# Heavy- and light-chain swaps against a barstar-family protein

The most distinctive feature of this site was an exposed tryptophan followed directly by two arginines, with a third arginine a few residues on. The target was a barstar (barnase inhibitor) superfamily protein from Rhodobacterales, and the binder was an antibody Fv.

Target sequence: MLRKVAIDCLAIQDWETFHDAFEQAFGFPGWYGRNLNAWIDCMTHLDEDGMSDFKALPDEIVILELSNANELKRIAPDILTATLEMTAFCNWRRAERGDPPLLLVSCYA

Starting design, heavy then light chain: VH: QVQLVQSGAEVKKPGSSVKVSCKASGGTLSDSVISWVRQAPGQGLEWMGGIITLYGEANYAQKFQGRVTITADESTSTAYMELSSLRSEDTAVYYCARESKKILGALDIWGQGTMVTVSS VL: DIQMTQSPSTLSASVGDRVTITCRASRDIRNYLAWYQQKPGKAPKLLIYLADNLQSGVPSRFSGSGSGTEFTLTISSLQPDDFATYYCQQDLMRTEVTFGGGTKVEIK

Trp92, Arg93, Arg94 and Arg97 of the target gave the site positive charge and a flat aromatic surface. Around them lay acidic residues (Asp41, Glu48, Asp49, Glu85, Glu96, Asp99) and a polar and nonpolar patch of Asn37, Ala38 and Phe89. Antibody residues were numbered sequentially along each chain. Structures and binding effects alike were computed, plausible perhaps, but never measured. The starting design had no reliable predicted placement on the target.

## Light R94L

This swap replaced a charged arginine in CDR-L3 with nonpolar leucine. The R94L variant should, by prediction, bind the target less tightly than the starting design, which remained the working design. Neither version had a trustworthy pose, so no contact could explain the result.

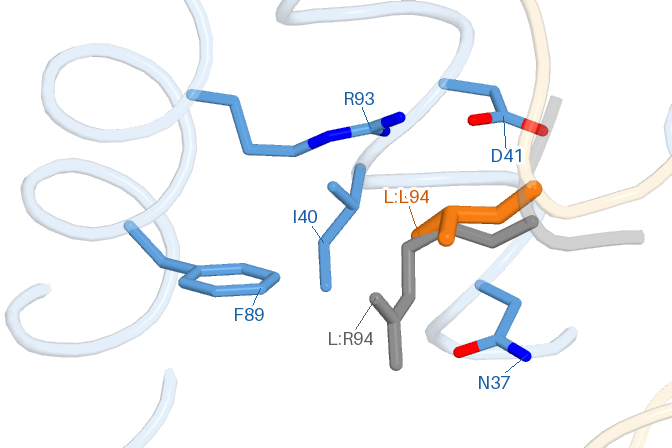
Light R94L in close-up, with the old side chain in gray, the new one in orange and target residues Asn37, Ile40, Asp41, Phe89 and Arg93 in blue. The close-ups each come from a single predicted structure, whose polar contacts are dashed; the discussion ignores those that don't recur across predictions.

## Heavy L104I

In CDR-H3, leucine gave way to isoleucine, a side chain of equal size but different branching. Probably, L104I left the binder binding the target less tightly, so the working design was unchanged. Again neither placement was reliable, and the cause stayed open.

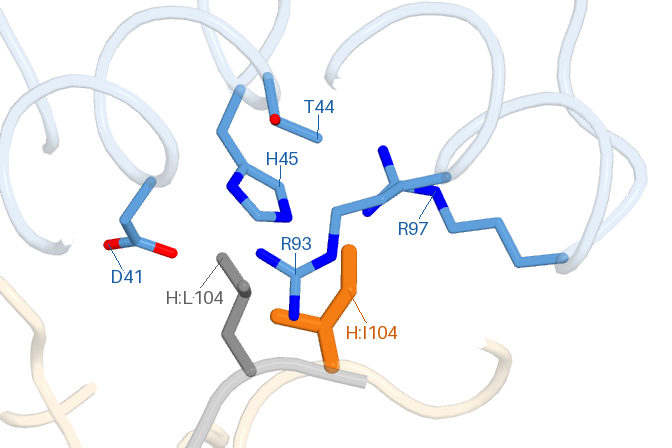
Heavy L104I in close-up, the old binder laid onto the new pose, with target residues Asp41, Thr44, His45, Arg93 and Arg97.

## Heavy Y55I

This swap in CDR-H2 removed an aromatic ring and its hydroxyl. Engineered into the working design, Y55I was predicted to loosen binding to the target, and it was set aside. With no dependable pose on either side, the loss of aromatic and polar character was only a possible reason.

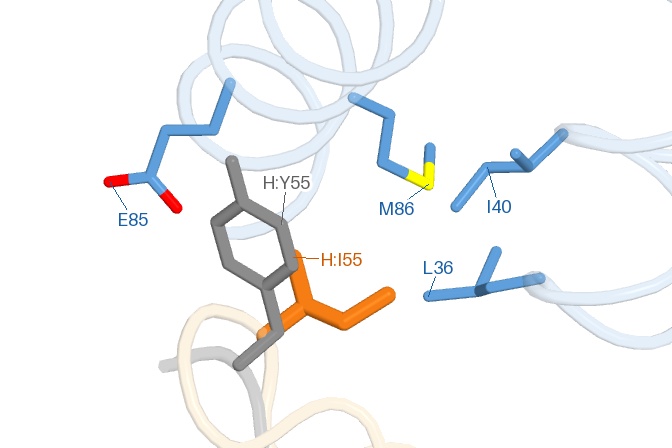
Heavy Y55I in close-up, the old binder laid onto the new pose, with target residues Leu36, Ile40, Glu85 and Met86.

## Heavy L104P with light R94L

Here a CDR-H3 leucine became proline while the CDR-L3 arginine became leucine. Owing to the pair, the modelled complex strengthened, and both swaps were carried forward. A confident interface now appeared. Heavy Pro104 packed against Trp92, Arg93, Glu96 and Arg97 of the target, and its backbone hydrogen-bonded to Arg97. Light Leu94 lay against Ile40 and Arg93, with a backbone hydrogen bond to Asp41. R94L alone had been predicted to weaken binding, but L104P was never tried alone, so the gain belonged to the pair.

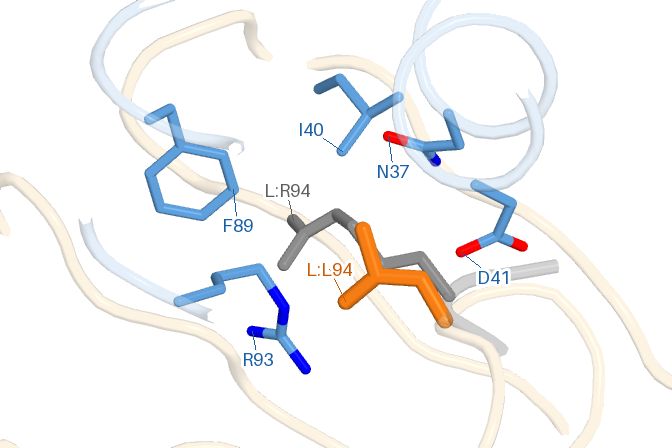
Light R94L in close-up, with target residues Asn37, Ile40, Asp41, Phe89 and Arg93.

## Light N31D

This swap gave a neutral CDR-L1 residue a negative charge. Bottom line on N31D: much poorer predicted binding, and the working design kept asparagine. Asn31 had made no lasting contact with the target, and the aspartate variant had no reliable pose, so the contacts did not explain so large a loss.

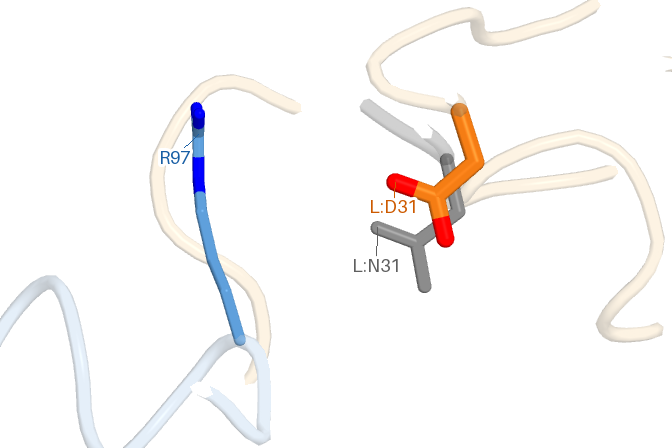
Light N31D in close-up, with target residue Arg97.

## Heavy I52L

In CDR-H2, isoleucine was exchanged for its isomer leucine. The I52L variant should, by prediction, bind the target more tightly than the working design, and it was carried forward. Ile52 had packed on the target's Asn37, whereas Leu52 packed on Phe89. Elsewhere, heavy Tyr55 gained a hydrogen bond to Glu85. The move from a polar to a nonpolar neighbor probably suited this greasy side chain.

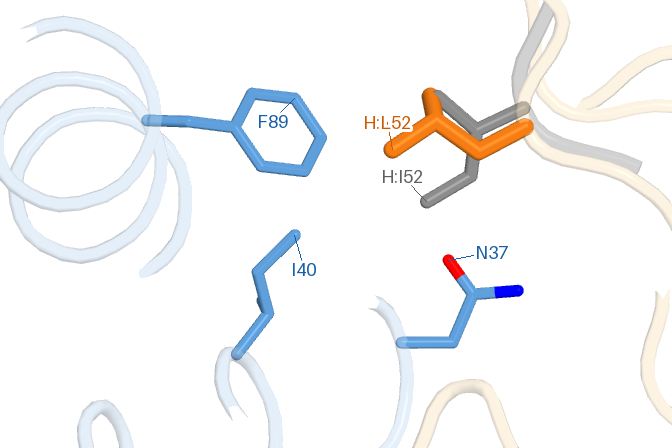
Heavy I52L in close-up, with target residues Asn37, Ile40 and Phe89.

## Light L50Y

This swap put an aromatic residue in CDR-L2 where leucine had been. Probably, L50Y left the binder binding the target more tightly, and it joined the working design. Both side chains packed on the target's Arg97, and a tyrosine ring may suit that positive charge better than leucine does. Other contacts moved both ways: light Arg27 exchanged a salt bridge with Glu48 for a hydrogen bond to the backbone of Asp49, light Arg30 came to rest on Glu48, and heavy Pro104 lost Trp92.

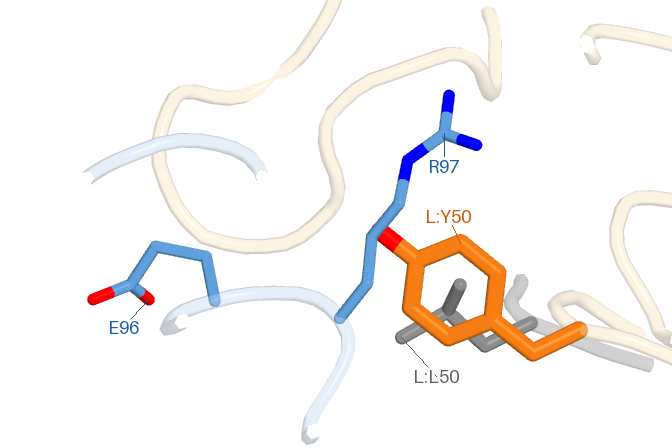
Light L50Y in close-up, with target residues Glu96 and Arg97.

## Heavy P104A

Alanine replaced proline in CDR-H3, shrinking the side chain. Engineered into the working design, P104A was predicted to loosen binding to the target severely, so proline stayed. Pro104 had packed on Arg93 and Glu96, and Ala104 packed on Trp92 and Arg93, with the backbone hydrogen bond to Arg97 intact. Heavy Leu52 lost Phe89, and light Arg27 lost its bond to Asp49. Alanine's smaller nonpolar surface may have contributed, though the local contacts alone did not account for the size of the drop.

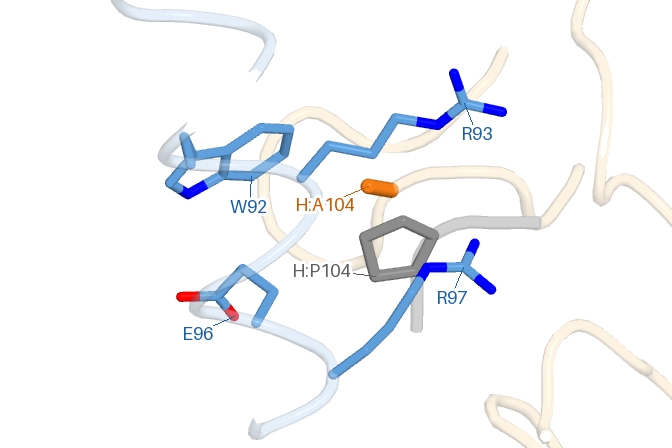
Heavy P104A in close-up, with target residues Trp92, Arg93, Glu96 and Arg97.

## Light T95S

This CDR-L3 swap removed a methyl group but kept the hydroxyl. Owing to T95S, the modelled complex strengthened, and serine was carried forward. Both residues packed on Asn37 and hydrogen-bonded to Asp41 through backbone and side chain; Ser95 also reached Ala38. The smaller side chain may have allowed a closer fit. Heavy Pro104 gained Phe89, heavy Asn59 gained Asn35, and light Arg27 regained its salt bridge with Glu48, while heavy Leu52 lost Phe89 and heavy Glu57 lost its hydrogen bonds with Asn37.

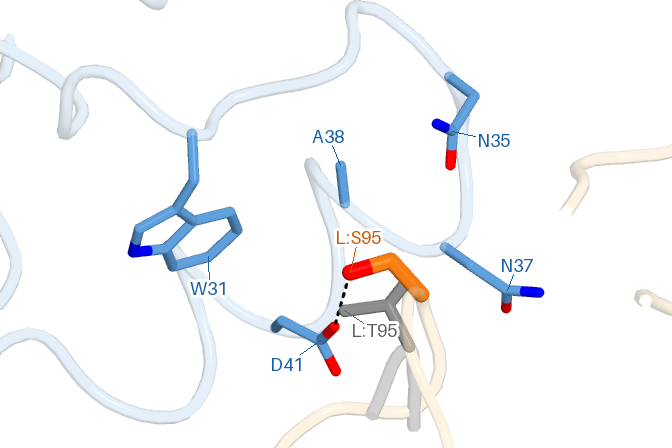
Light T95S in close-up, with target residues Trp31, Asn35, Asn37, Ala38 and Asp41.

## Heavy L52H with light M93W

Histidine replaced leucine in CDR-H2, and tryptophan replaced methionine in CDR-L3. Bottom line on the pair: far poorer predicted binding, and neither swap was kept. Leu52 had packed on the target's Asn37, and Met93 on Trp31, Asp41 and Met51. The variant had no reliable pose. Added polarity at 52 or added bulk at 93 could be responsible, but the two were never separated.

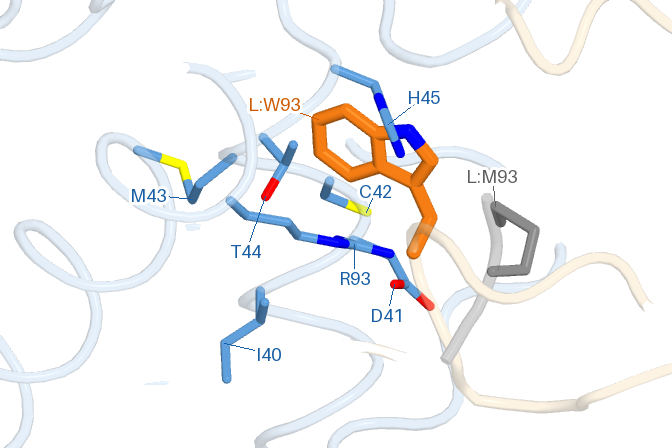
Light M93W in close-up, the variant laid onto the earlier design's pose, with target residues Ile40, Asp41, Cys42, Met43, Thr44, His45 and Arg93.

## Heavy G105L

This swap added a sizeable side chain to a CDR-H3 position that had none. The G105L variant should, by prediction, bind the target far less tightly than the working design, which kept its glycine. Gly105 had made no lasting contact, and no dependable pose emerged with leucine. The added bulk may simply not have fitted.

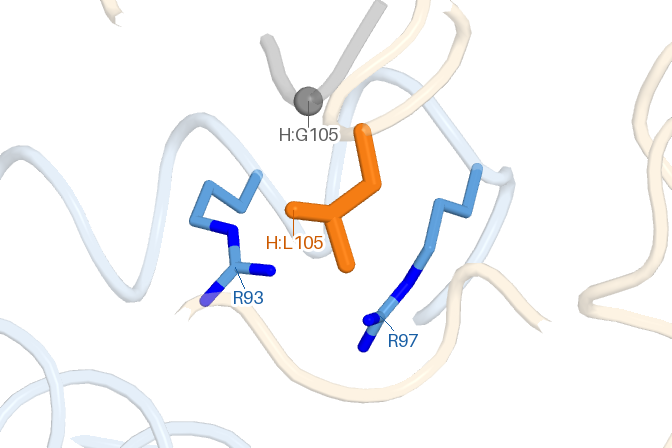
Heavy G105L in close-up, with target residues Arg93 and Arg97.

## Light Y32E

In CDR-L1, an aromatic residue became an acidic one. Probably, Y32E left the binder binding the target much less tightly, and tyrosine was retained. Tyr32 had packed on His45, Arg93 and Arg97, whereas Glu32 formed only a salt bridge with Arg97. Heavy Pro104 also lost its backbone hydrogen bond to Arg97, and light Arg27 its salt bridge with Glu48. One new charge pair apparently did not repay the lost aromatic surface.

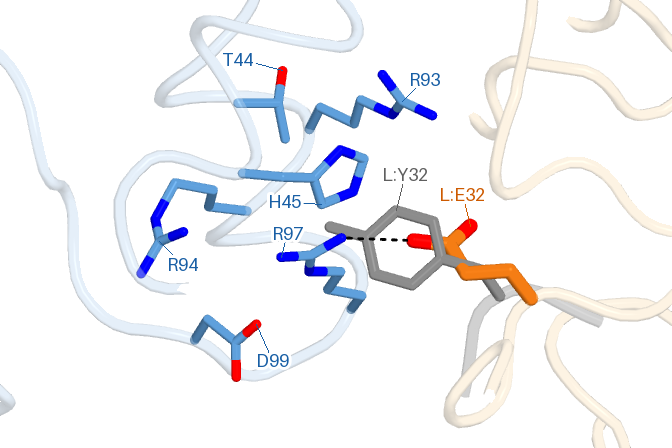
Light Y32E in close-up, with target residues Thr44, His45, Arg93, Arg94, Arg97 and Asp99.

## Light D91Q

This CDR-L3 swap removed a negative charge but kept polarity. Engineered into the working design, D91Q was predicted to loosen binding to the target severely, so aspartate stayed. Asp91 had held Arg97 in a salt bridge and Arg93 through its backbone; Gln91 kept only a backbone hydrogen bond, now to Arg97. A new salt bridge from heavy Glu99 to Arg93 did not offset the change. Loss of charge beside the arginines was the likely reason.

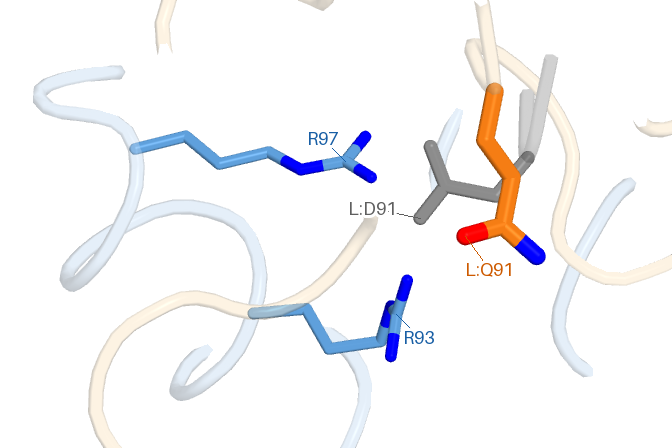
Light D91Q in close-up, with target residues Arg93 and Arg97.

## Heavy E99I with light S95N

Isoleucine replaced glutamate in CDR-H3, and asparagine replaced serine in CDR-L3. Owing to the pair, the modelled complex weakened greatly, and the working design was unchanged. Glu99 had only grazed Phe89, and Ile99 made no lasting contact. Asn95 gained a hydrogen bond to Asn35 but lost the side-chain bond to Asp41 that Ser95 had made. That loss may have mattered, though the swaps were not tested apart.

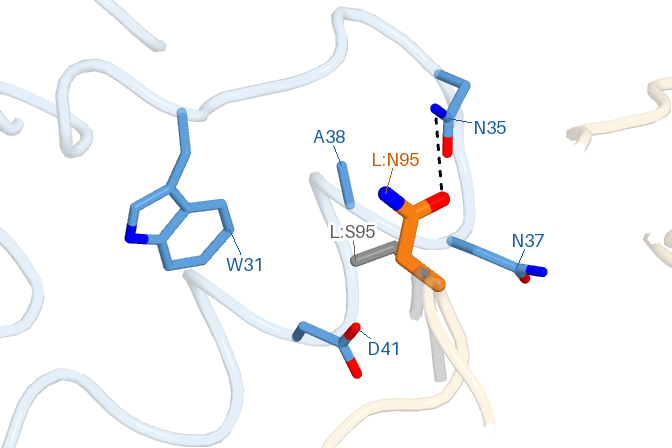
Light S95N in close-up, with target residues Trp31, Asn35, Asn37, Ala38 and Asp41.

## Heavy K102A with light L92Y

Alanine replaced lysine in CDR-H3, and tyrosine replaced leucine in CDR-L3. Bottom line on the pair: improved predicted binding, and both swaps were carried forward. Residue 102 touched Glu96 only lightly before and after. Leu92 had packed on His45, with backbone hydrogen bonds to His45 and Arg93. Tyr92 kept these, packed on Met51 as well and hydrogen-bonded to Glu48. Tyrosine's added polar and aromatic character offered a plausible reason, but the credit remained shared.

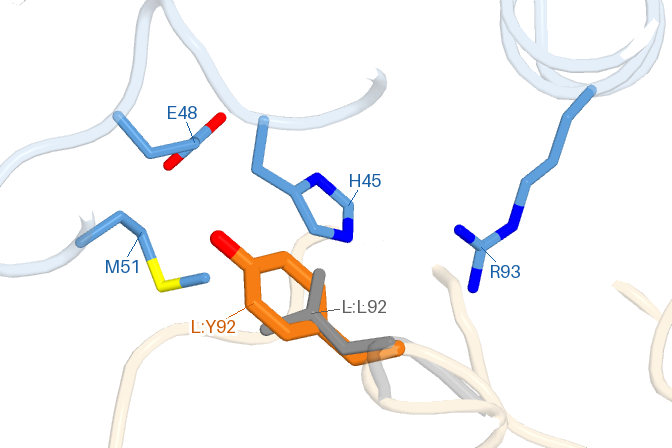
Light L92Y in close-up, with target residues His45, Glu48, Met51 and Arg93.

## Light R30G

This swap stripped a CDR-L1 arginine of its side chain. The R30G variant should, by prediction, bind the target about as well as the working design, which kept arginine. Arg30 had formed salt bridges with Glu48 and Asp99 but sat near the like charge of Arg94; Gly30 made no lasting contact. The favorable and unfavorable charges may have roughly cancelled.

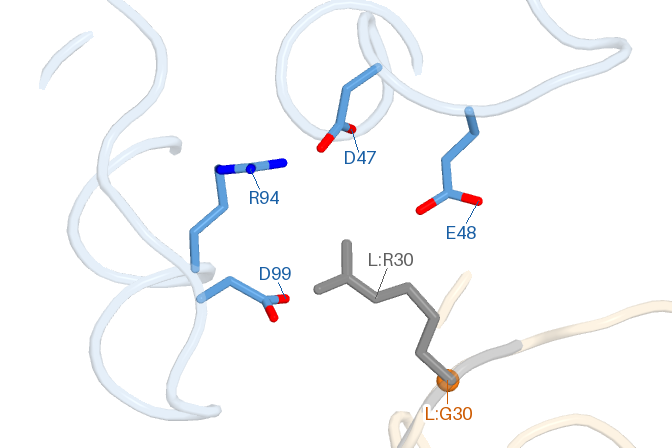
Light R30G in close-up, with target residues Asp47, Glu48, Arg94 and Asp99.

## The final design

The best design overall was the one reached with heavy K102A and light L92Y, predicted to bind far more tightly than the start. It also carried heavy I52L and L104P and light L50Y, R94L and T95S.

Final design, heavy then light chain: VH: QVQLVQSGAEVKKPGSSVKVSCKASGGTLSDSVISWVRQAPGQGLEWMGGILTLYGEANYAQKFQGRVTITADESTSTAYMELSSLRSEDTAVYYCARESKAIPGALDIWGQGTMVTVSS VL: DIQMTQSPSTLSASVGDRVTITCRASRDIRNYLAWYQQKPGKAPKLLIYYADNLQSGVPSRFSGSGSGTEFTLTISSLQPDDFATYYCQQDYMLSEVTFGGGTKVEIK

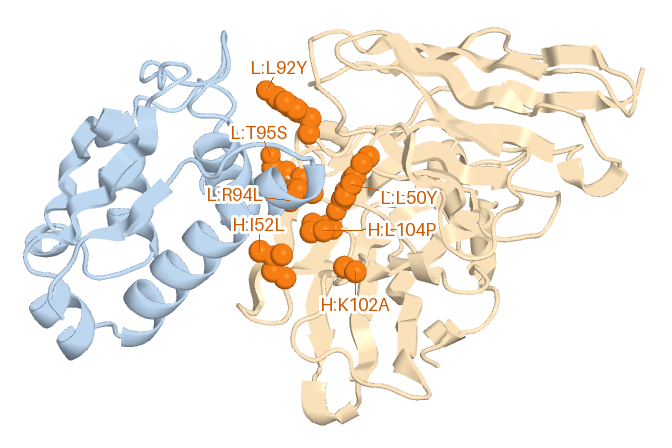
The whole final complex, with the target in pale blue, the binder in pale orange and the side chains that differ from the start as orange spheres.

## What this target wants from a binder

The predictions favored a light chain that met the target's arginines with both charge and aromatic surface. Light position 91 called for aspartate, facing Arg97, since neutral glutamine was predicted to be much worse. Light 32 and 50 favored tyrosine near Arg97; at 32, an acidic side chain was no substitute. Light 95 suited a small hydroxyl residue beside Asp41, with serine favored over threonine; asparagine fared badly, but only alongside another swap. Tyrosine at light 92 and leucine at light 94 looked useful, though each succeeded only with a partner.

On the heavy chain, leucine was favored over isoleucine at 52, against Asn37 and Phe89. Proline at 104 was favored over alanine, while its advantage over the original leucine was seen only in a pair. Tyrosine at 55, near Glu85 and Met86, seemed worth keeping, although its replacement was tested only before a reliable pose existed.

The predictions advised against bulk at heavy 105 and a negative charge at light 31, the latter without a clear explanation. Light 30 appeared tolerant: its salt bridges could be given up at little predicted cost.